Biochemist: The target is a DUF1844 domain-containing protein from Desulfurella: MTFEEFILSVAGGAYVQLGIVEDPFDNTKKIDLDMAKASIELLEMLKEKTKNNLTKDEQDLIDSIIYDLNEKYNEKQNKQVRQ
The starting binder is this nanobody: EVQLVESGGGLVQPGGSLRLSCAASGRTSSIASMAWFRQAPGQEREFVAGIRLIDGKTLYADSVRGRFTNSRDNSKNTLYLQMNSLRAEDTAVYYCAAGFTFDLDDLRRPEKYTYWGQGTLVTVSS

Here is the predicted structure of the unmutated complex.
Amino acid sequence: MTFEEFILSVAGGAYVQLGIVEDPFDNTKKIDLDMAKASIELLEMLKEKTKNNLTKDEQDLIDSIIYDLNEKYNEKQNKQVRQ
Amino acid sequence: EVQLVESGGGLVQPGGSLRLSCAASGRTSSIASMAWFRQAPGQEREFVAGIRLIDGKTLYADSVRGRFTNSRDNSKNTLYLQMNSLRAEDTAVYYCAAGFTFDLDDLRRPEKYTYWGQGTLVTVSS
Repeated sequence: MTFEEFILSVAGGAYVQLGIVEDPFDNTKKIDLDMAKASIELLEMLKEKTKNNLTKDEQDLIDSIIYDLNEKYNEKQNKQVRQ
Repeated sequence: EVQLVESGGGLVQPGGSLRLSCAASGRTSSIASMAWFRQAPGQEREFVAGIRLIDGKTLYADSVRGRFTNSRDNSKNTLYLQMNSLRAEDTAVYYCAAGFTFDLDDLRRPEKYTYWGQGTLVTVSS
């Protein structure tokens, strides 16, 4: 398992928890913001612990994923507050 | 880095078919999405078709739905665009793009793609 494969696996789980990717067991979209936030925080911790030890490709991937997940998290959080 | 090389463009008559290929090389395990965009002279770049790699779900622009098919060769890191029933308005330079998005709604957005090919010209003309 490469670093990129691991990051994409964690990200995939976070996108499922944000209701962006369908739950693989029942093909429905569900939101669990607490679990999504935990997954994002895991990725942020990995980014800090690997600081200055990533290739450009690895850095680009984790940075892009964290940025997008935070953006999507904020969007989903705002929608749930309205409901 | 990921490098994308398009091929398969050319001149074809209206109603004809053409298959575009996008060969991906380098650290391709880092990408989560791929797409085709096209640009005709004097127009903005237009989404054609995109695929989310984790489950193969595909989105098409309304203008090509039913005529174009995205497919991927899992063993060769190659994205294909089968273009059938071609029309004059399909004339454009076709670009392959790759990125990190998991959101199907983002497949249409060119700013969500990090890697781009050089393009291949498709001309539909008598």

Structural biologist: All structures and effects on binding here are a prediction model's presumably reasonable guesses, not measurements.

Biochemist: Numbering each chain sequentially, does Ser33Gly in the nanobody's CDR1 give stronger predicted binding than the starting design?

Structural biologist: No, it roughly matches the start, which remains the current lead. Neither serine nor glycine keeps in contact with the target. The binder's Phe100 picks up the target's Ile65 and Asp68, to no evident benefit.

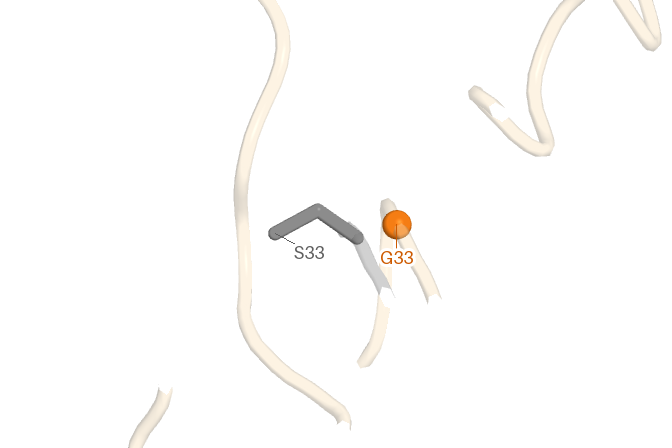
Ser33Gly, with no target residue near enough to draw; close-ups show the old side chain in gray, the new in orange and target residues in blue. Each close-up shows one of several predicted models, with close polar atoms joined by dashes; some don't hold up in repeat predictions, and the text doesn't count them.

Biochemist: Is predicted binding gained or reduced with Arg52Phe in CDR2?

Structural biologist: Greatly reduced. Arg52 lies against Val21 in a target loop and forms a salt bridge with the neighboring Glu22. Phenylalanine could suit a valine but cannot pair with a carboxylate, which may be why the mutant cannot be placed reliably on the target.

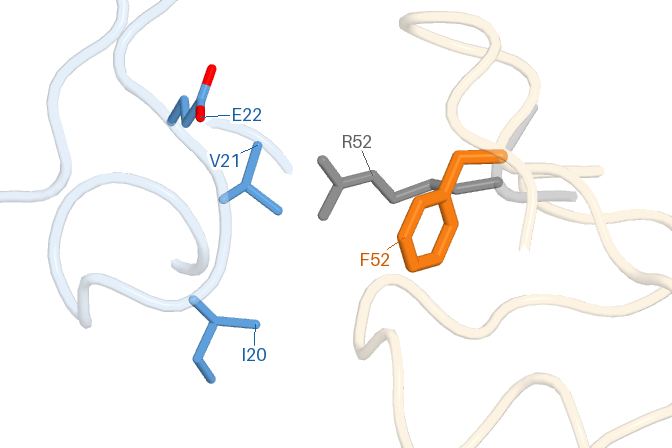
Arg52Phe with the target's Ile20, Val21 and Glu22.

Biochemist: Does Arg27Leu in CDR1 reduce how well the binder holds the target?

Structural biologist: Yes, the modelled hold is reduced. Arg27 forms a salt bridge with the target's Glu4 and rests against its Asp57. Leucine only leans on Glu4, and presumably suits this acidic patch poorly because it has no polar group. Elsewhere, the binder's Phe102 loses the target's Gly12, and its Arg109 nears the like-charged target Lys72.

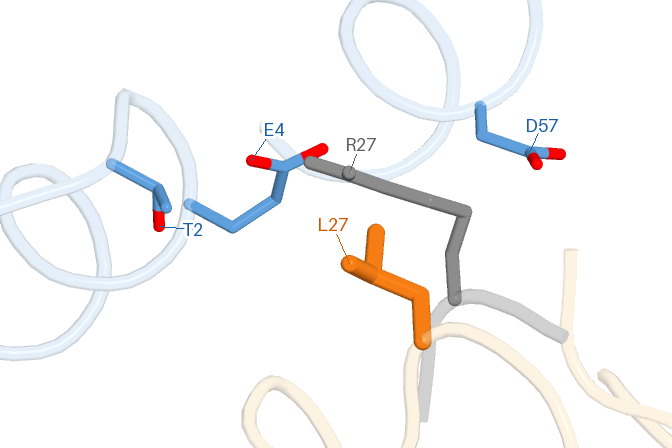
Arg27Leu with the target's Thr2, Glu4 and Asp57.

Biochemist: Suppose Phe102Val is introduced in CDR3. What happens to binding?

Structural biologist: It is predicted to weaken. The phenyl ring nestles among the target's helical Leu8, Ala11, Gly12, Tyr15 and Ile65, plus the loop residue Val21. Valine reaches only Tyr15 and Val21, so it seems too small to fill this hydrophobic pocket. The binder's Ser30 also loses touch with the target's Glu4.

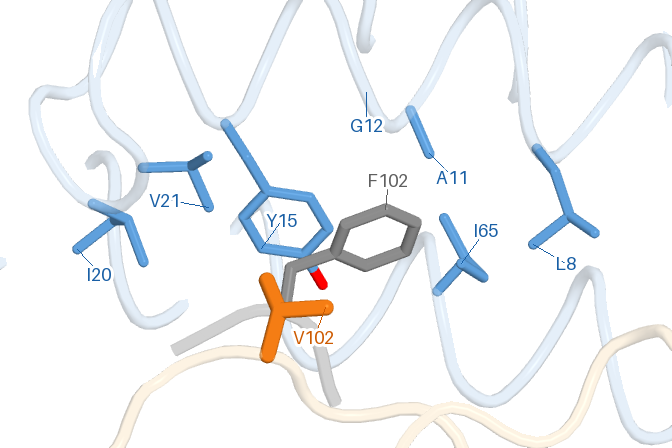
Phe102Val with target residues including Leu8, Ala11, Gly12, Tyr15, Val21 and Ile65.

Biochemist: What's the binding outcome of Ala32Leu/Phe102Leu, in CDR1 and CDR3?

Structural biologist: A predicted reduction. Leu32 makes real contact with the target's Leu8, which alanine only grazes, but Leu102 retains just Tyr15 and Val21. The binder's Arg109 again approaches the target's Lys72. An underfilled pocket would fit the valine result, though the separate effects of these substitutions are unknown.

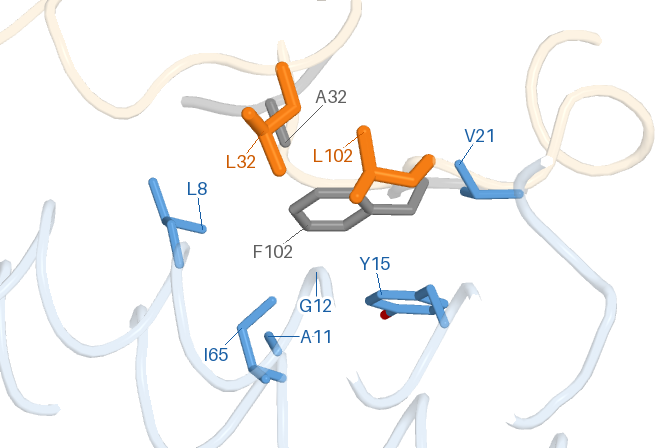
Ala32Leu/Phe102Leu with the target's Leu8, Ala11, Gly12, Tyr15, Val21 and Ile65.

Biochemist: Does Arg27Ile bring about stronger binding than the current lead?

Structural biologist: No, computed binding weakens. The salt bridge goes, and isoleucine merely brushes the target's Glu4 and Asp57. The shifts at the binder's Phe102 and Arg109 seen with Arg27Leu recur. Both mutants suggest that a hydrocarbon side chain is a poor partner for these carboxylates.

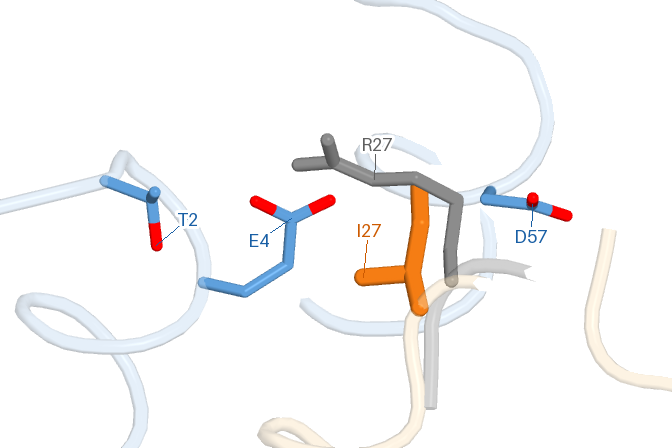
Arg27Ile with the target's Thr2, Glu4 and Asp57.

Biochemist: Is binding gained or reduced with Lys57Thr in CDR2?

Structural biologist: Reduced, in the prediction. The binder's Lys57 joins Arg52 in pairing with the target's Glu22, whereas the short, neutral threonine has no lasting target contact. Losing that salt bridge may contribute, but one mutant cannot establish how much it matters.

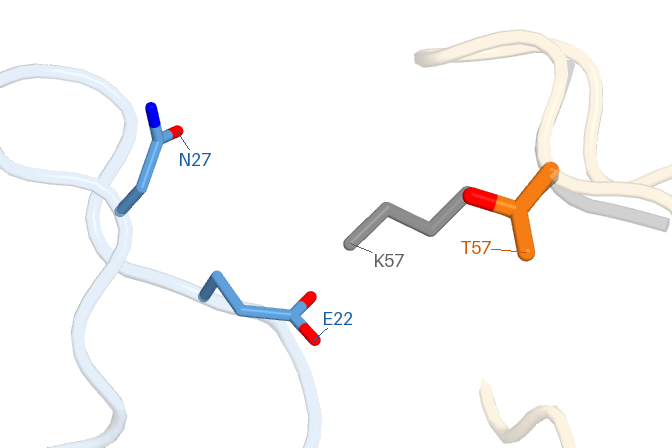
Lys57Thr with the target's Glu22 and Asn27.

Biochemist: Does Tyr113Trp in CDR3 loosen the binder's hold?

Structural biologist: No, the predicted hold becomes firmer, and this mutant is now the current lead. Neither ring engages the target consistently, so the contacts don't explain it. The larger indole might support the conformation of CDR3, but that is conjecture.

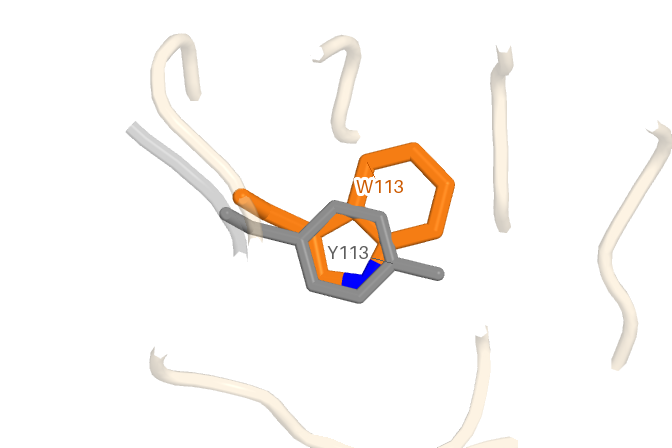
Tyr113Trp, with no target residue near enough to draw.

Biochemist: Suppose Ser30Ile is added in CDR1. What happens?

Structural biologist: Binding is expected to weaken. Serine sits against the target's Glu4; isoleucine keeps that contact and adds Leu8. However, the binder's Arg52 comes away from the target's Val21. Perhaps the added bulk nudges the nanobody, costing more than the new hydrophobic contact is worth.

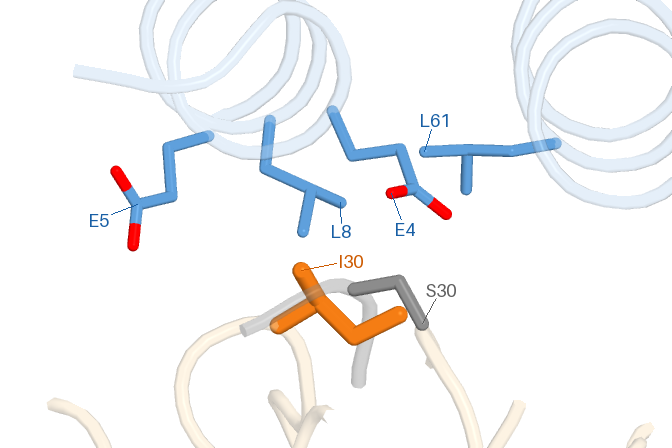
Ser30Ile with the target's Glu4, Glu5, Leu8 and Leu61.

Biochemist: What's the outcome of Phe100Ile in CDR3?

Structural biologist: No meaningful shift in predicted binding, so the current lead stays. Phenylalanine rests on the target's Leu61, while isoleucine meets Ser64 and Ile65 along the same helix. The binder's Arg27 regains contact with the target's Asp57, and its Lys112 loses a salt bridge to the target's Asp68. This stretch of helix apparently accepts more than one hydrophobic shape.

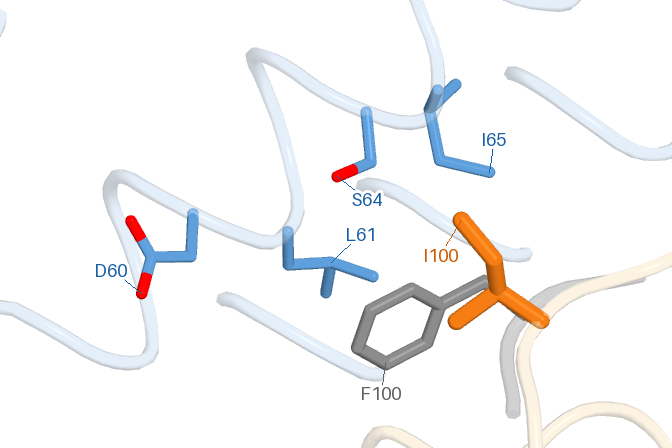
Phe100Ile with the target's Asp60, Leu61, Ser64 and Ile65.

Biochemist: Does Phe102Thr bind more strongly than the current lead?

Structural biologist: No, predicted binding weakens sharply. In place of a ring seated among the target's Leu8, Ala11, Gly12, Tyr15 and Val21, there is no trustworthy bound arrangement at all. Threonine is about the size of valine but carries a hydroxyl, so it probably both underfills the pocket and mismatches its nonpolar lining.

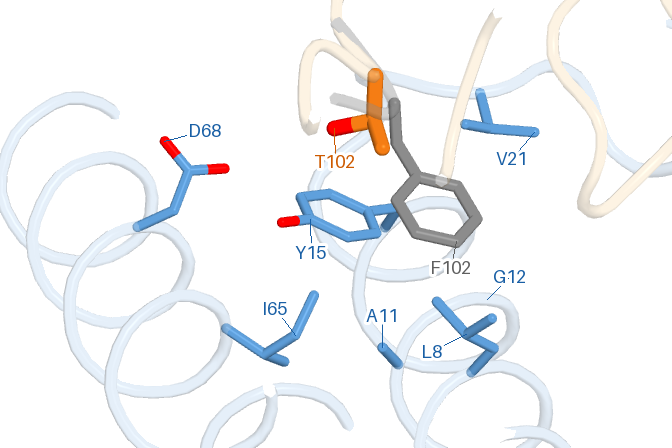
Phe102Thr with target residues including Leu8, Ala11, Gly12, Tyr15 and Val21.

Biochemist: Is binding gained or reduced with Phe100Tyr?

Structural biologist: Neither; it is about unchanged in the model, and the current lead keeps its phenylalanine. Tyrosine lies against the target's Leu61 just as the old ring does. Its hydroxyl appears to be tolerated without finding a useful partner.

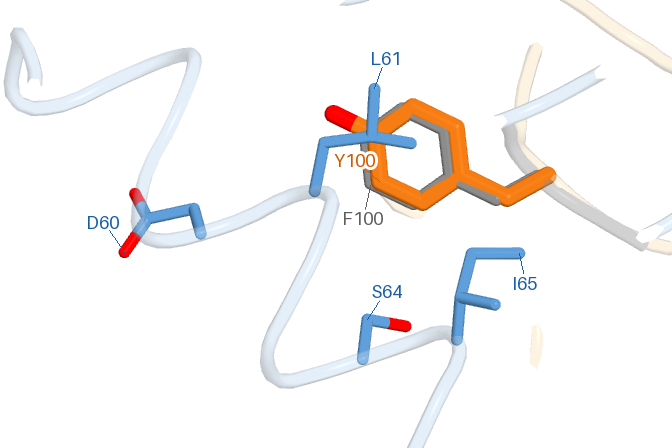
Phe100Tyr with the target's Asp60, Leu61, Ser64 and Ile65.

Biochemist: Does Thr114Gln in CDR3 reduce the hold on the target?

Structural biologist: No, the computed hold is firmer, so Gln114 joins Trp113 in the current lead. Threonine makes no persistent target contact, while the longer glutamine just reaches the target's Asp60. An amide is a reasonable neighbor for a carboxylate, but so faint a contact hardly explains the gain.

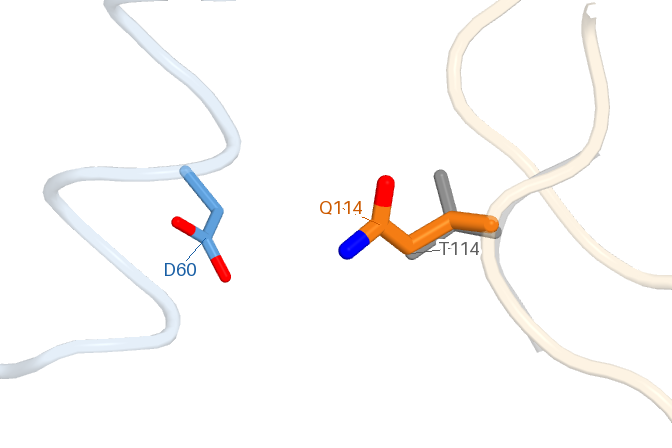
Thr114Gln with the target's Asp60.

Biochemist: Suppose Arg52Tyr is introduced. What happens to binding?

Structural biologist: It is predicted to fall steeply. In the current lead, Arg52 hydrogen-bonds to the backbone of the target's Ile20, besides contacting Val21 and pairing with Glu22. With tyrosine, as with phenylalanine, no convincing complex emerges. A hydroxyl apparently cannot stand in for a charged, multiply hydrogen-bonding group on a flexible stalk.

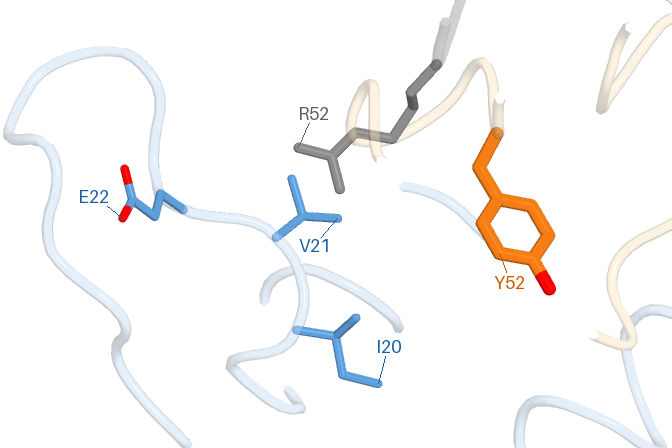
Arg52Tyr with the target's Ile20, Val21 and Glu22.

Biochemist: What's the outcome of Ser33Gly on the current lead?

Structural biologist: A reduction in predicted binding. Position 33 stays clear of the target with either residue, so the contacts offer no reason. The same substitution is neutral in the starting design, a caution against assuming that a result transfers between backgrounds.

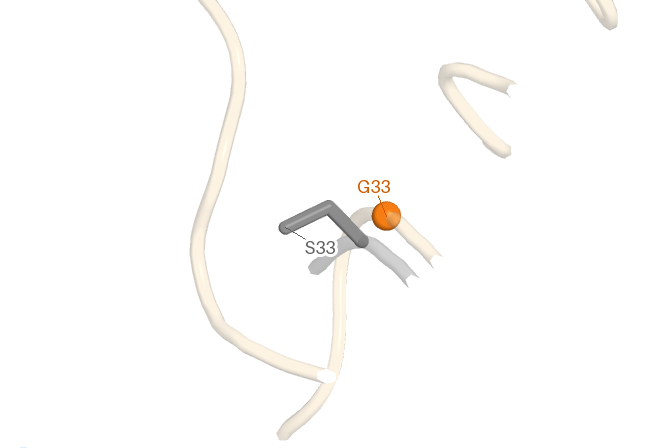
Ser33Gly, with no target residue close enough to show.

Biochemist: Does Phe100Gly/Phe102Trp bring about stronger binding?

Structural biologist: No, modelled binding is far weaker. Glycine gives up the contacts Phe100 makes here with the target's Asp60, Leu61 and Ser64. Tryptophan keeps Leu8, Gly12 and Tyr15 but misses Ala11, Val21 and Ile65. Stripping one side chain could be costly, and the indole could fit its pocket badly; this mutant cannot tell us which dominates.

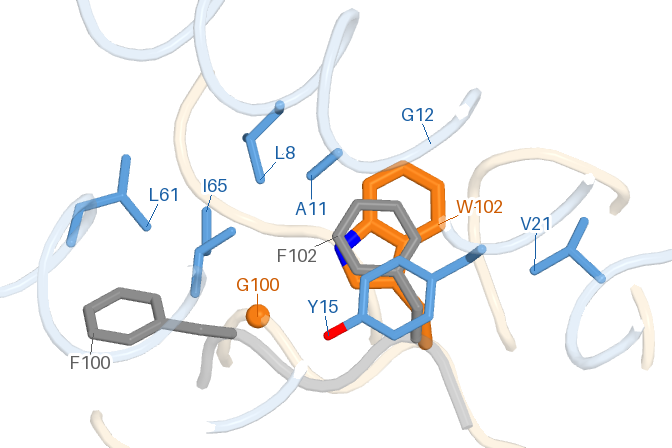
Phe100Gly/Phe102Trp with target residues including Leu8, Gly12, Tyr15, Leu61 and Ile65.

Biochemist: Is binding gained or reduced with Lys57Ser?

Structural biologist: Neither; predicted binding is about the same, and the current lead keeps its lysine. Serine loses the salt bridge to the target's Glu22 and gains nothing in exchange. Threonine loses it too, and does worse in the starting background, so that bridge alone cannot explain both results. It looks dispensable here, perhaps because the binder still has Arg52.

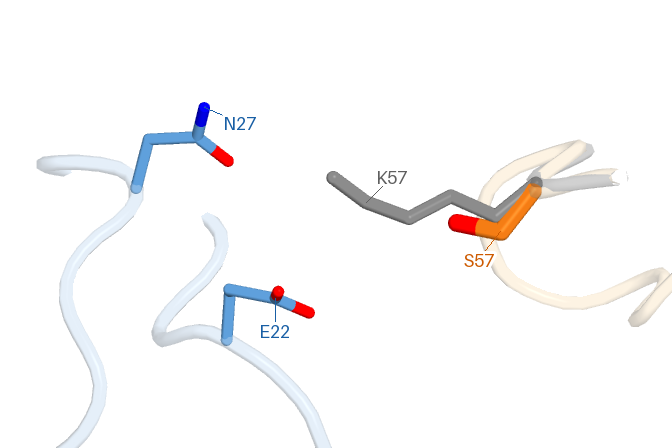
Lys57Ser with the target's Glu22 and Asn27.

Biochemist: Does Arg27Asn/Leu53Phe, in CDR1 and CDR2, weaken the hold?

Structural biologist: No, the hold is predicted to be firmer, making this the current lead. Arginine's salt bridges, here to the target's Glu4 and Glu58, give way to hydrogen bonds from asparagine to the target's Glu4 and Asp57. Position 53 has no sustained target contact before or after, but the adjacent Ile54 now settles against the target's Gly12 and Val21.

Neither substitution can be credited alone. Still, set beside leucine and isoleucine, asparagine suggests that position 27 needs polar contacts more than a positive charge.

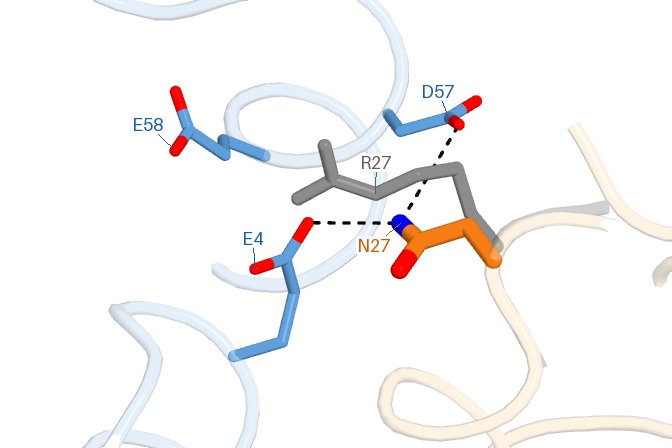
Arg27Asn with the target's Glu4, Asp57 and Glu58.

Biochemist: Suppose Phe102Leu/Lys112Tyr is introduced in CDR3. What happens?

Structural biologist: Predicted binding drops greatly. In the current lead, Phe102 fills its pocket and Lys112 only skims the target's Asp68 and Glu71. The mutant has no dependable placement, so its contacts cannot be read. A smaller residue at 102 is a plausible culprit, but removing a positive charge beside those acids may also matter.

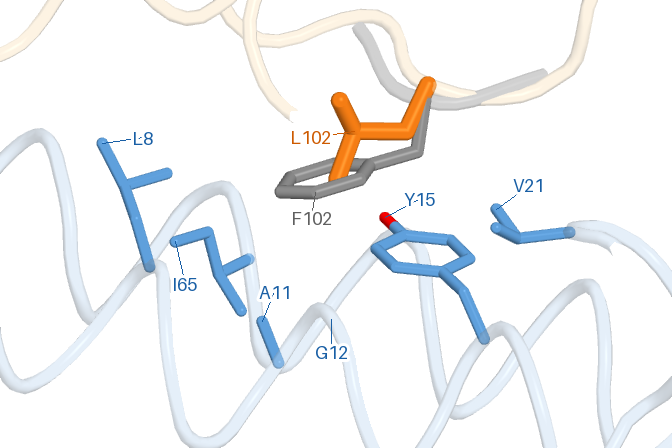
Phe102Leu with the target's Leu8, Ala11, Gly12, Tyr15, Val21 and Ile65.

Biochemist: Which design is best overall?

Structural biologist: The one carrying Arg27Asn/Leu53Phe/Tyr113Trp/Thr114Gln. It is predicted to bind far better than the start, with a confidently modelled interface, and its sequence is: EVQLVESGGGLVQPGGSLRLSCAASGNTSSIASMAWFRQAPGQEREFVAGIRFIDGKTLYADSVRGRFTNSRDNSKNTLYLQMNSLRAEDTAVYYCAAGFTFDLDDLRRPEKWQYWGQGTLVTVSS

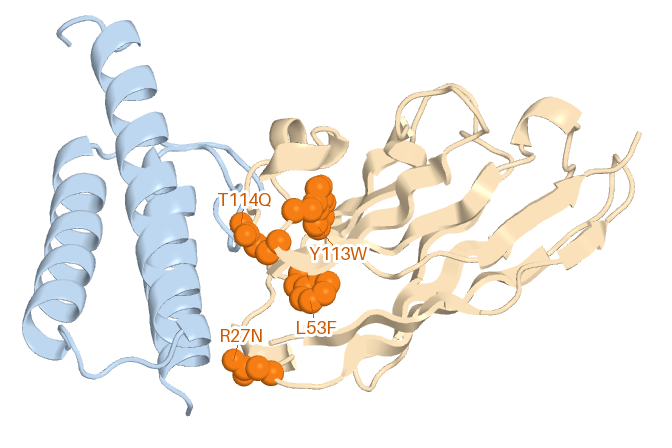
The final complex, with the target in pale blue, the binder in pale orange and side chains that differ from the start as orange spheres.

Biochemist: What does this target want from a binder?

Structural biologist: The predictions favor a hydrophobic center with polar contacts around it. Phenylalanine at binder position 102 fills the pocket of the target's Leu8, Ala11, Gly12, Tyr15, Val21 and Ile65, with the binder's Ile54 alongside. Arginine at 52 holds the target loop from Ile20 to Glu22. Position 100, over the target's Leu61 and Ser64, accepts phenylalanine, tyrosine or isoleucine.

At the edges, they favor a hydrogen-bond donor at 27, facing the target's Glu4 and Asp57, and serine over isoleucine at 30. The binder's Asp103 and Asp106 pair with the target's Lys72, though no mutant tests them, while its Lys57 matters inconsistently. Trp113 and Gln114 are favored for reasons the contacts leave unclear.

The changes to avoid, on these predictions, are smaller or polar side chains at 102, aromatic rings at 52, aliphatic residues at 27, and glycine at 100 combined with tryptophan at 102.